# Tuning a minibinder against a universal stress protein

Target, a universal stress protein from Gammaproteobacteria: MTDEIHDDFKEQYKHILVAVDQSDDAEAVGRKALGVAKRNRAKLTLLNILESISLNTSYELMPVIPQGTDDEVLAEAKKSMRELSFKLGIPDADTLVISALSTKEGILKAAKELDVDLLIIGSHTRQGLALLLGSTSGSIINDSPCDILTIKV

Starting binder, 71 residues: QEEYEFSEEDKEILRYIVKEFLGEEYKILNFISPNNKKGRRIVKLLDDDGGTYYFVFTPKSIELYEEELEQ

The predicted pose of the binder on its target:
Amino acid sequence: MTDEIHDDFKEQYKHILVAVDQSDDAEAVGRKALGVAKRNRAKLTLLNILESISLNTSYELMPVIPQGTDDEVLAEAKKSMRELSFKLGIPDADTLVISALSTKEGILKAAKELDVDLLIIGSHTRQGLALLLGSTSGSIINDSPCDILTIKV
Amino acid sequence: QEEYEFSEEDKEILRYIVKEFLGEEYKILNFISPNNKKGRRIVKLLDDDGGTYYFVFTPKSIELYEEELEQ
């Protein structure tokens, strides 16, 4: 019997989720994620989390367009993510914009629901995952169901 | 900073994973001790642009590679 089955270990990652904000760094983060995805022959999904706008300012005009402002923000985020996919040369890539109360929880929920095996997180210069690493036991690193690569520390 | 817990076999496995799945432009600067009881392995990487990154492995990922090596 031959030992040829060990060749399968090269396919560690099959579905990669990259979380970006709408900062100037998004393209750089996306390009790093795309490079990793191509190396693994993995599917790449682009994710942006919009932290929910609280409706605690309840004197707003809710009956007319209760989520109209939120709908406009969501539409702009979706447009921004499509533009990013074009800039990266992957116009057919799945893009996903999710509204969530917590960016961390939104990312973790998406990673679990999509059954991804690598999460790539973009951070601004002094923010993002580096701050999370230093401050909390409930960080994305501790709670993630899959491997993580942070980009820019 | 926690104490160093990586065996030489763990380090070799992690070097392989970084090279094969991330790319040769990434080099491991530090092996960082697993935090508490989650069993996560963390390596600090440097790319050829001078950027630094953290790569975090779950225990499942490490166990799969250890099993491959034992065969």

The site centres on target strand D147–K152, bordered by target Y13, a helix bearing target K32, V36, R39 and N40, and target I141–C146. The binder pairs its third strand with the target strand and rests the end of its first helix against target R39 and N40.

All structures and binding outcomes here are computed predictions, not measurements. Each round modifies the working design, the best so far. Residues belong to the binder unless marked as the target's.

## Round 1

What does D47→Y/T52→G/F55→R/Y65→V do?

Result: Predicted binding is far weaker, and the starting design stays. Y47 trades a salt bridge with target K32 for packing. In the third strand, R55 gives up phenylalanine's contacts with target Y13 and I148 and brings a positive charge near the same lysine. The binder shifts position. Lost packing and unfavorable charge may both contribute.

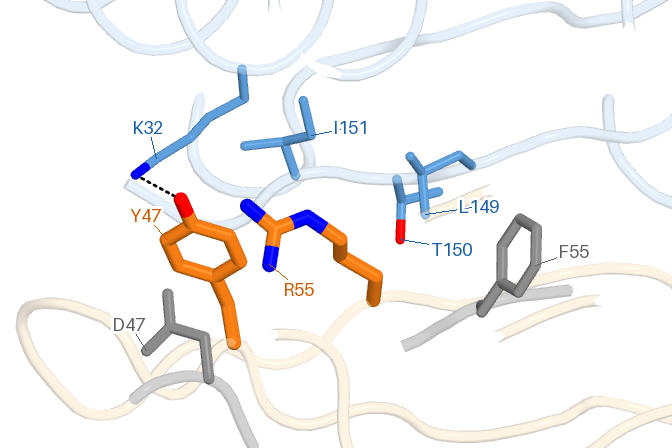
F55→R and D47→Y, with the old binder overlaid on the new pose, showing old side chains in gray, new ones in orange and target K32, L149, T150 and I151 in blue. These views use one predicted model apiece and draw its polar contacts as dashes; the description keeps to bonds found in a majority of the models.

## Round 2

How does E20→L/L64→M fare?

Result: It ranks higher and becomes the working design. Position 20, in the first helix, hydrogen-bonds to target R39 through its backbone, so leucine keeps that bond. Position 64, in the second helix, makes no lasting contact either way. E68 now meets target E11, and T58 loses a hydrogen bond to target D147. These changes do not readily explain the gain.

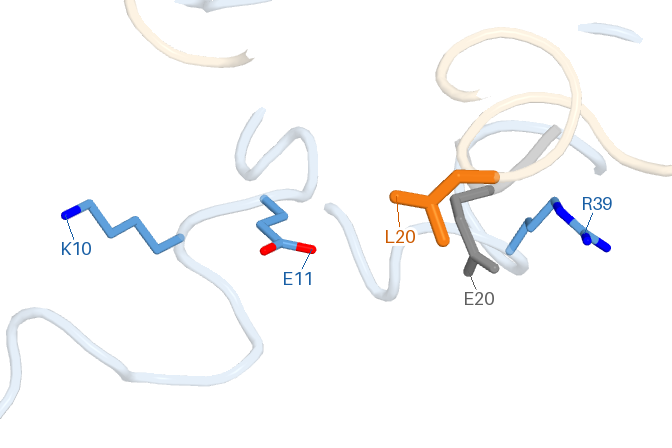
E20→L with target K10, E11 and R39.

## Round 3

What follows from Y54→L/E68→D?

Result: The variant ranks far lower and is dropped. Y54 had paired its backbone with target T150, while E68 lay against target K10 and E11. The new binder cannot be placed reliably on the target, so the cause is unclear.

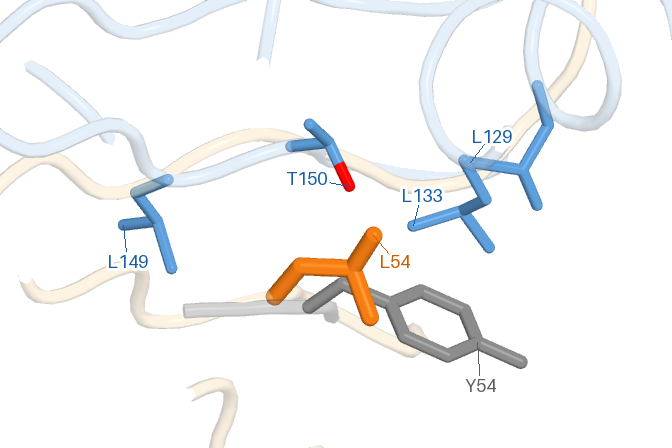
Y54→L overlaid on the earlier pose, with target L129, L133, L149 and T150.

## Round 4

Where does F21→R/R40→L/L45→A/Y53→W rank?

Result: Far lower, and it is discarded. No dependable complex emerges, leaving only the old contacts as clues. F21 lay against target E11–Y13, Y53 covered target L149–I151, and L45 grazed target L149. Loop residue R40 hydrogen-bonded to the backbone of target I141, N142 and S144, which a leucine side chain cannot do. That is one plausible cost, though no substitution is isolated.

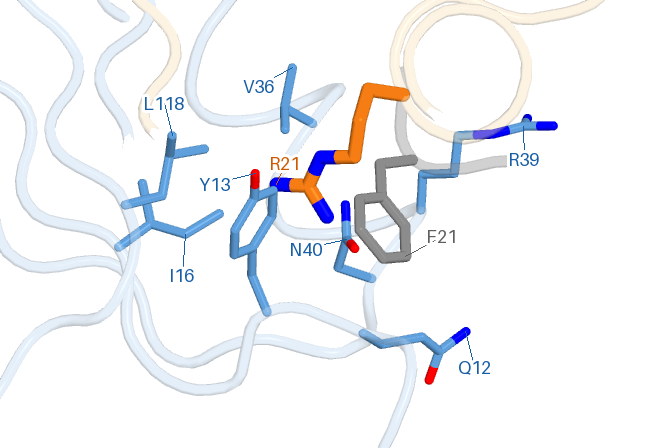
F21→R overlaid on the earlier pose, with target Q12, Y13, V36, R39 and N40.

## Round 5

What is the effect of F21→M/N36→Q/D47→P?

Result: This is a far poorer predicted binder and is not kept. Its placement is uncertain. The substitutions remove the ring that met target Y13 and the acid that paired with target K32, while N36 had only brushed target N142. Proline, lacking a backbone NH, may also disturb the second strand.

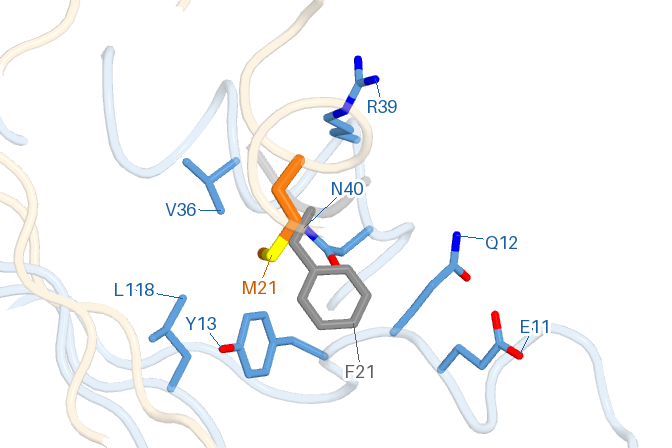
F21→M overlaid on the earlier pose, with target E11, Q12, Y13 and N40.

## Round 6

How does L22→F/G23→M/Y26→R/Y65→H compare?

Result: It is predicted to bind more weakly and is set aside. L22 fitted against target V36 and L149, whereas F22 only skims target R39, and R26 brings a like charge near that arginine. The backbone bonds from positions 19–21 to target R39 and N40 disappear, although H65 gains a bond to target E11. The bulkier residues may unseat the end of the first helix.

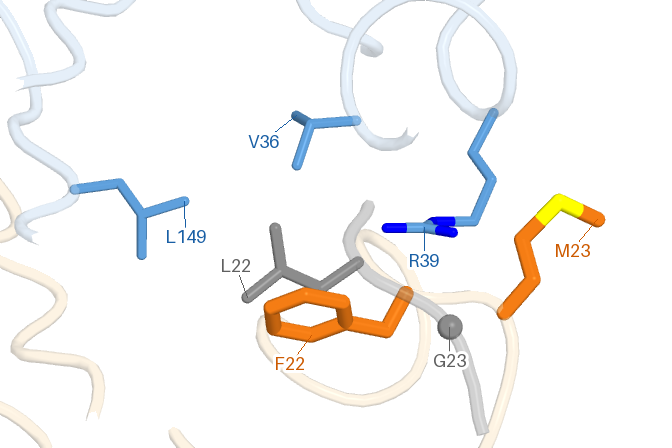
L22→F and G23→M with target V36, R39 and L149.

## Round 7

What happens with F21→R/T58→I/S61→T?

Result: Predicted binding is stronger, and all three substitutions are carried forward. R21 keeps the contacts with target Y13 and N40, bonds to the backbone of target E11 and forms a salt bridge with target D147. I58 and T61 add packing against that aspartate while retaining their hydrogen bonds to it. Surrounding this acid with complementary groups probably helps. Arginine at 21 is therefore acceptable here, which suggests that its companions mattered in round 4.

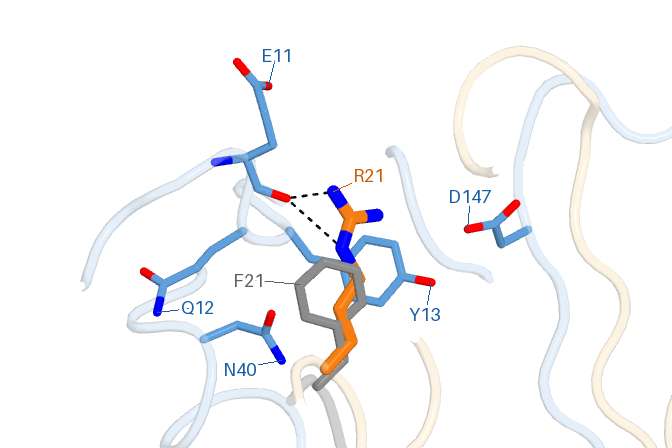
F21→R with target E11, Q12, Y13, N40 and D147.

## Round 8

What does N35→F/F55→Y do?

Result: The rank is about the same, so the working design stands. Loop residue F35 reaches target L133. Y55 hydrogen-bonds to target Y13 and stays against target L149, but no longer packs against target D147 and I148. The gains and losses may cancel.

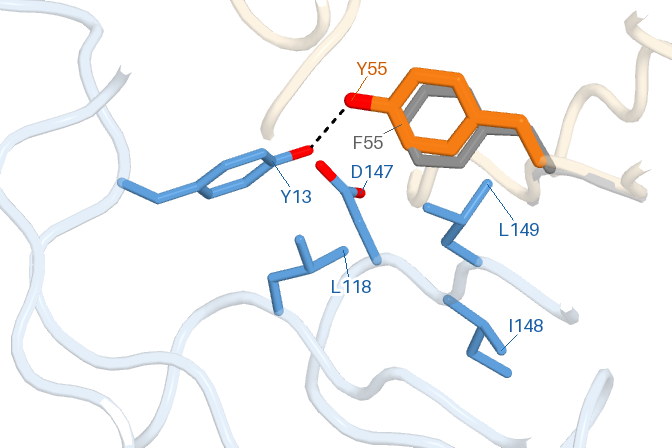
F55→Y with target Y13, L118 and D147–L149.

## Round 9

How does L22→I/F57→R/E68→K fare?

Result: It ranks lower and is dropped. I22 keeps target L149 but loses target V36, and reversing the charge at 68 removes a salt bridge with target K10. The binder moves, with R57 pairing with target D8 and the first helix meeting target F9. These additions apparently fail to offset the losses, which include third-strand packing by Y53 and F55.

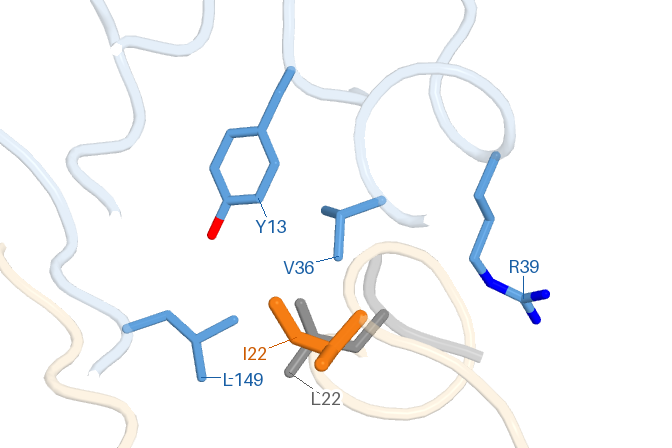
L22→I with target Y13, V36, R39 and L149.

## Round 10

What comes of F55→L/E68→I?

Result: The variant is predicted to bind far more weakly and is discarded. F55 spanned target D147–L149, but L55 holds only target L149. I68 exchanges the salt bridge with target K10 for contact with target F9. K19 and L20 also lose their bonds to target R39, suggesting a disturbance well beyond the substituted sites.

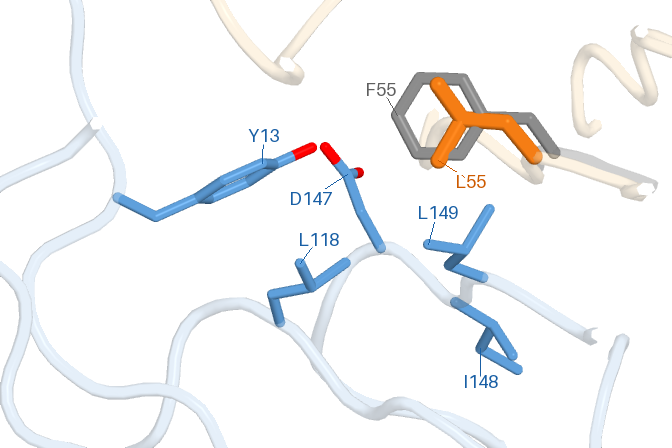
F55→L with target Y13, L118 and D147–L149.

## Round 11

Where does L20→E/R21→Y/F55→V rank?

Result: Lower, leaving the working design in place. Y21 still lies against target Y13 but cannot form the salt bridge with target D147. The small V55 scarcely reaches target I148 and L149, and position 20 loses its backbone bond to target R39. Any of these losses could contribute.

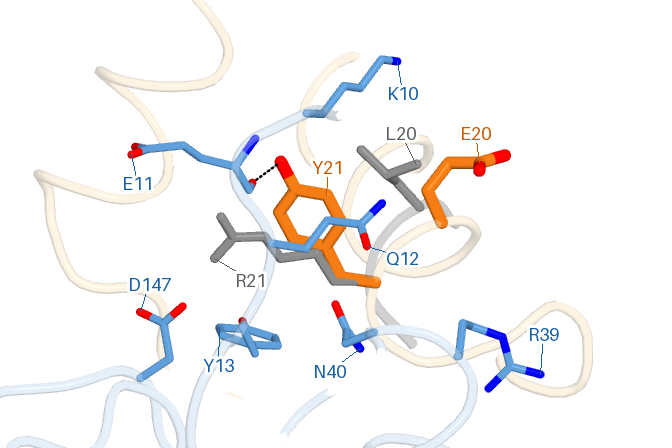
R21→Y and L20→E with target E11, Y13, R39, N40 and D147.

## Round 12

What is the effect of L20→Q/Y65→Q/E68→W?

Result: It gives a poorer predicted binder, which is not kept. Q20 preserves the backbone bond to target R39. In the second helix, Q65 loses a bond to the backbone of target E11, and W68 leaves target K10 for target F9. I58 packing and the T61 hydrogen bond at target D147 also go, so a looser hold on that aspartate may be involved.

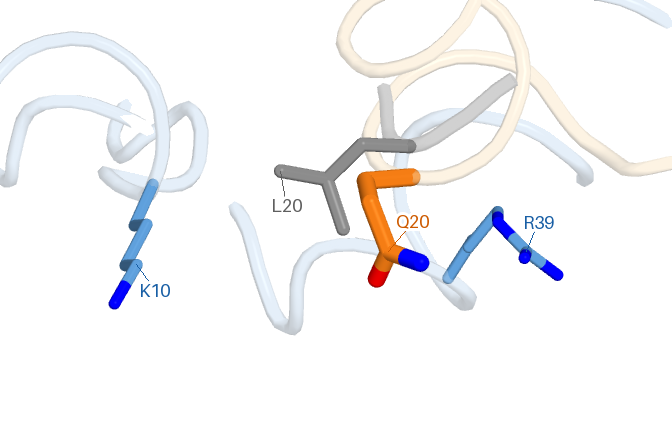
L20→Q with target K10 and R39.

## Round 13

How does G23→M/K38→V compare?

Result: Predicted binding is essentially unchanged, and neither substitution is adopted. M23, like glycine, only brushes target R39. V38 gives up a backbone bond to target N142 and a salt bridge with target D143, and R21 loses its bridge to target D147. New contacts, including a salt bridge from E24 to target R39, may compensate.

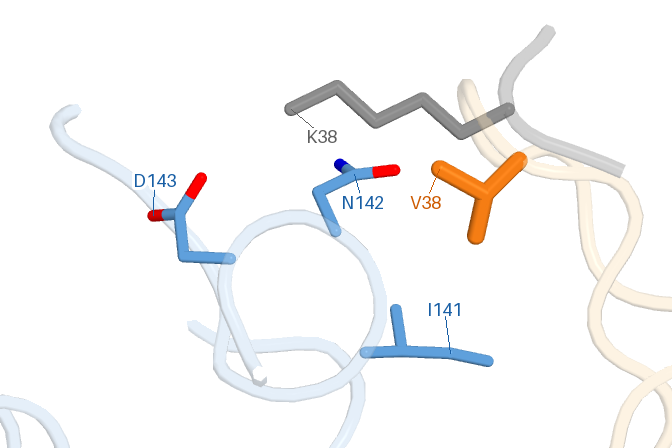
K38→V with target I141, N142 and D143.

## Round 14

What happens with Y16→R/K37→G/T52→I/V56→T?

Result: This is a better predicted binder and becomes the working design. Where T52 hardly met target K152, I52 packs against it and pairs backbones with it. T56 keeps its backbone bond to target I148 but loses valine's hydrophobic contacts. Y53 engages target K32 as D49 releases it, while R16 and G37 make little or no contact. Longer strand pairing is a possible reason, but no single substitution can be credited.

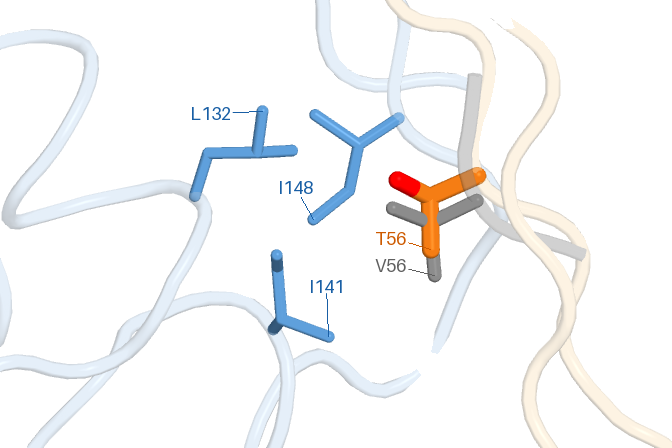
V56→T with target L132, I141 and I148.

## Round 15

What does I17→Y/F57→L/E68→V do?

Result: Predicted binding is weaker, so the variant is dropped. Y17 and V68 both settle against target F9, and position 57 stays marginal. Meanwhile, K19 and L20 lose their bonds to target R39, and L22 leaves target V36. The new packing seems to come at the expense of the first helix's anchoring.

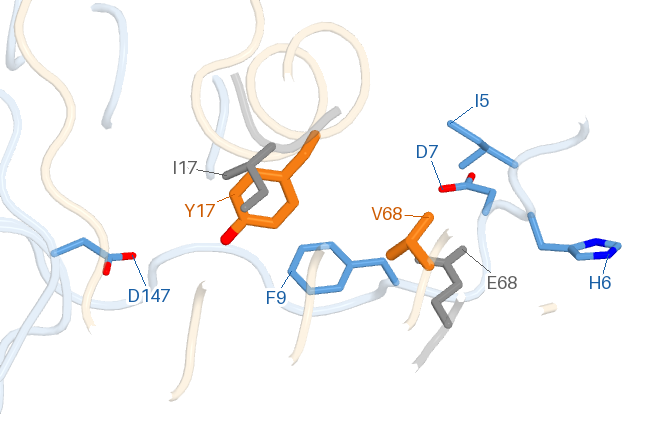
E68→V and I17→Y with target I5, H6, D7, F9 and D147.

## Round 16

How does I17→Y/L20→Q fare?

Result: It ranks lower and is set aside. Unlike I17, Y17 reaches the target, hydrogen-bonding to target D147. Q20 keeps its bond to target R39 and adds packing and a hydrogen bond at target F9, while I58 loses target P145. These contacts, mostly gains, do not explain the decline.

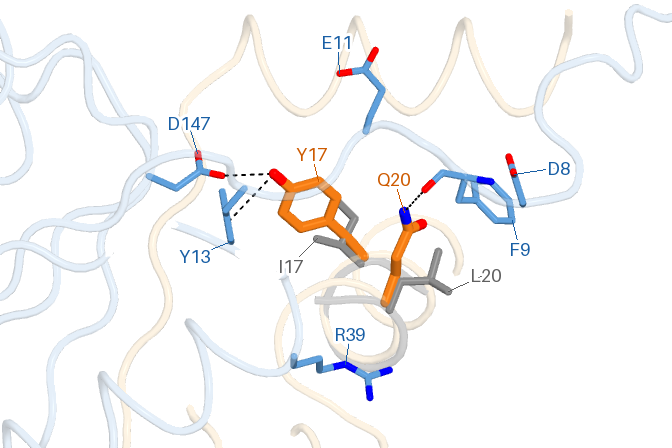
L20→Q and I17→Y with target F9, Y13, R39 and D147.

## Round 17

What follows from L20→E/I52→T/M64→R/E68→V?

Result: It ranks about level with the working design, which stays. E20 retains the backbone bond to target R39, R64 forms a salt bridge with target E11, and V68 swaps a like-charge encounter with target D7 for packing against target F9. T52 keeps both the pairing and the packing with target K152, so those contacts do not require isoleucine.

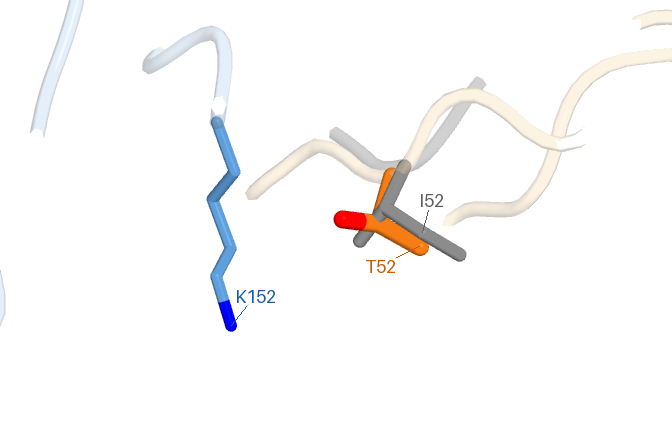
I52→T with target K152.

## Round 18

What comes of Y54→L/F55→G/I58→G/M64→V?

Result: The variant is predicted to bind more weakly and is discarded. L54 and G58 keep their backbone bonds to target T150 and D147, and position 64 remains peripheral. Glycine, however, removes the packing of position 55 against target Y13 and L149 and of position 58 against target P145 and C146. Backbone bonds appear to need side-chain support, and added flexibility may also hurt.

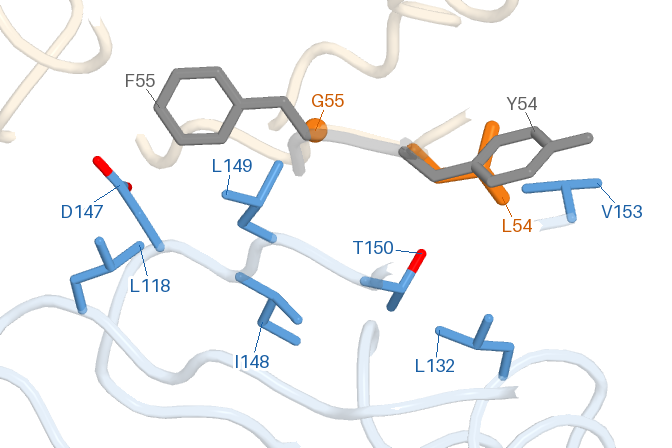
Y54→L and F55→G with target L118 and D147–T150.

## Round 19

Where does L20→Q/E24→I rank?

Result: Far lower, and it is not kept. The binder shifts, Q20 disengages, and I24, at a loop position that had no stable contact, only grazes target K32. Target R39 now bonds to the backbone of L22 instead of positions 19 and 20, and F55 leaves target Y13. Q20 kept its bond in earlier rounds, so I24 or the combination may cause the shift.

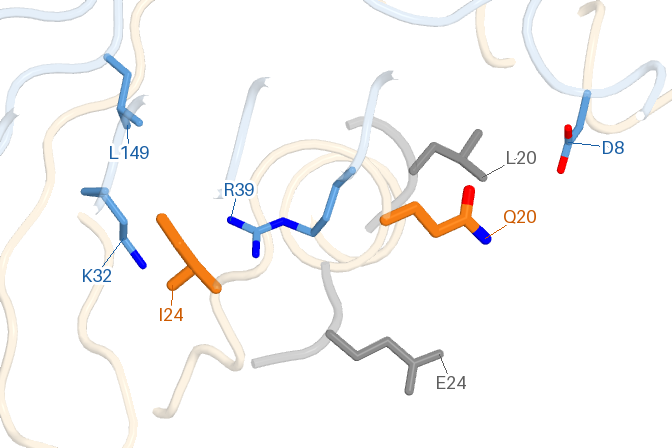
L20→Q and E24→I with target D8, K32, R39 and L149.

## The final design

The best design comes from round 14 and carries Y16→R/E20→L/F21→R/K37→G/T52→I/V56→T/T58→I/S61→T/L64→M. It ranks far higher than the start, and its interface is predicted with confidence.

Final sequence: QEEYEFSEEDKEILRRIVKLRLGEEYKILNFISPNNGKGRRIVKLLDDDGGIYYFTFIPKTIEMYEEELEQ

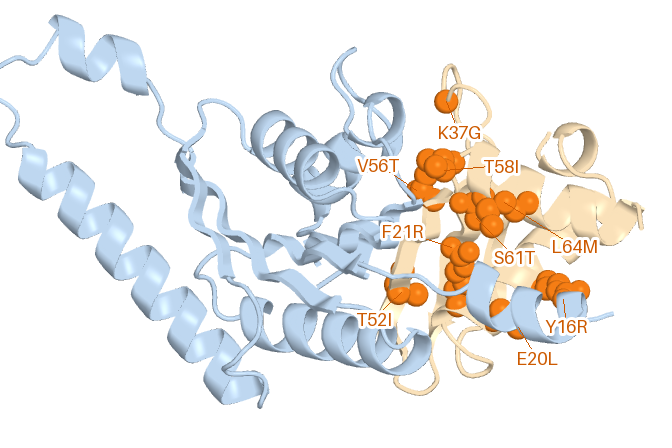
The final complex, with the target pale blue, the binder pale orange and side chains that differ from the start as orange spheres.

## What this target wants

The predictions favor a strand whose backbone at 52, 54 and 56 pairs with target K152, T150 and I148, supported by aromatic side chains at 53 and 55. Tyrosine is tolerated in place of F55, whereas every variant with arginine, leucine, valine or glycine there ranks lower, always alongside other substitutions.

They also favor a helix end that offers backbone bonds from 19–21 to target R39 and N40, with leucine at 22 against target V36 and L149. Around target D147, the preferred set is arginine at 21, isoleucine at 58 and threonine at 61. At the edges, an acid at 47 pairs with target K32, and arginine at 40 bonds to the backbone around target N142.

The predictions discourage changes that pull K19 away from target R39 or strip packing from the third strand. Every variant with glutamine at 20 also ranks lower, and none that adds contacts with target F9 ranks higher, so extra contacts alone are a poor guide to predicted binding.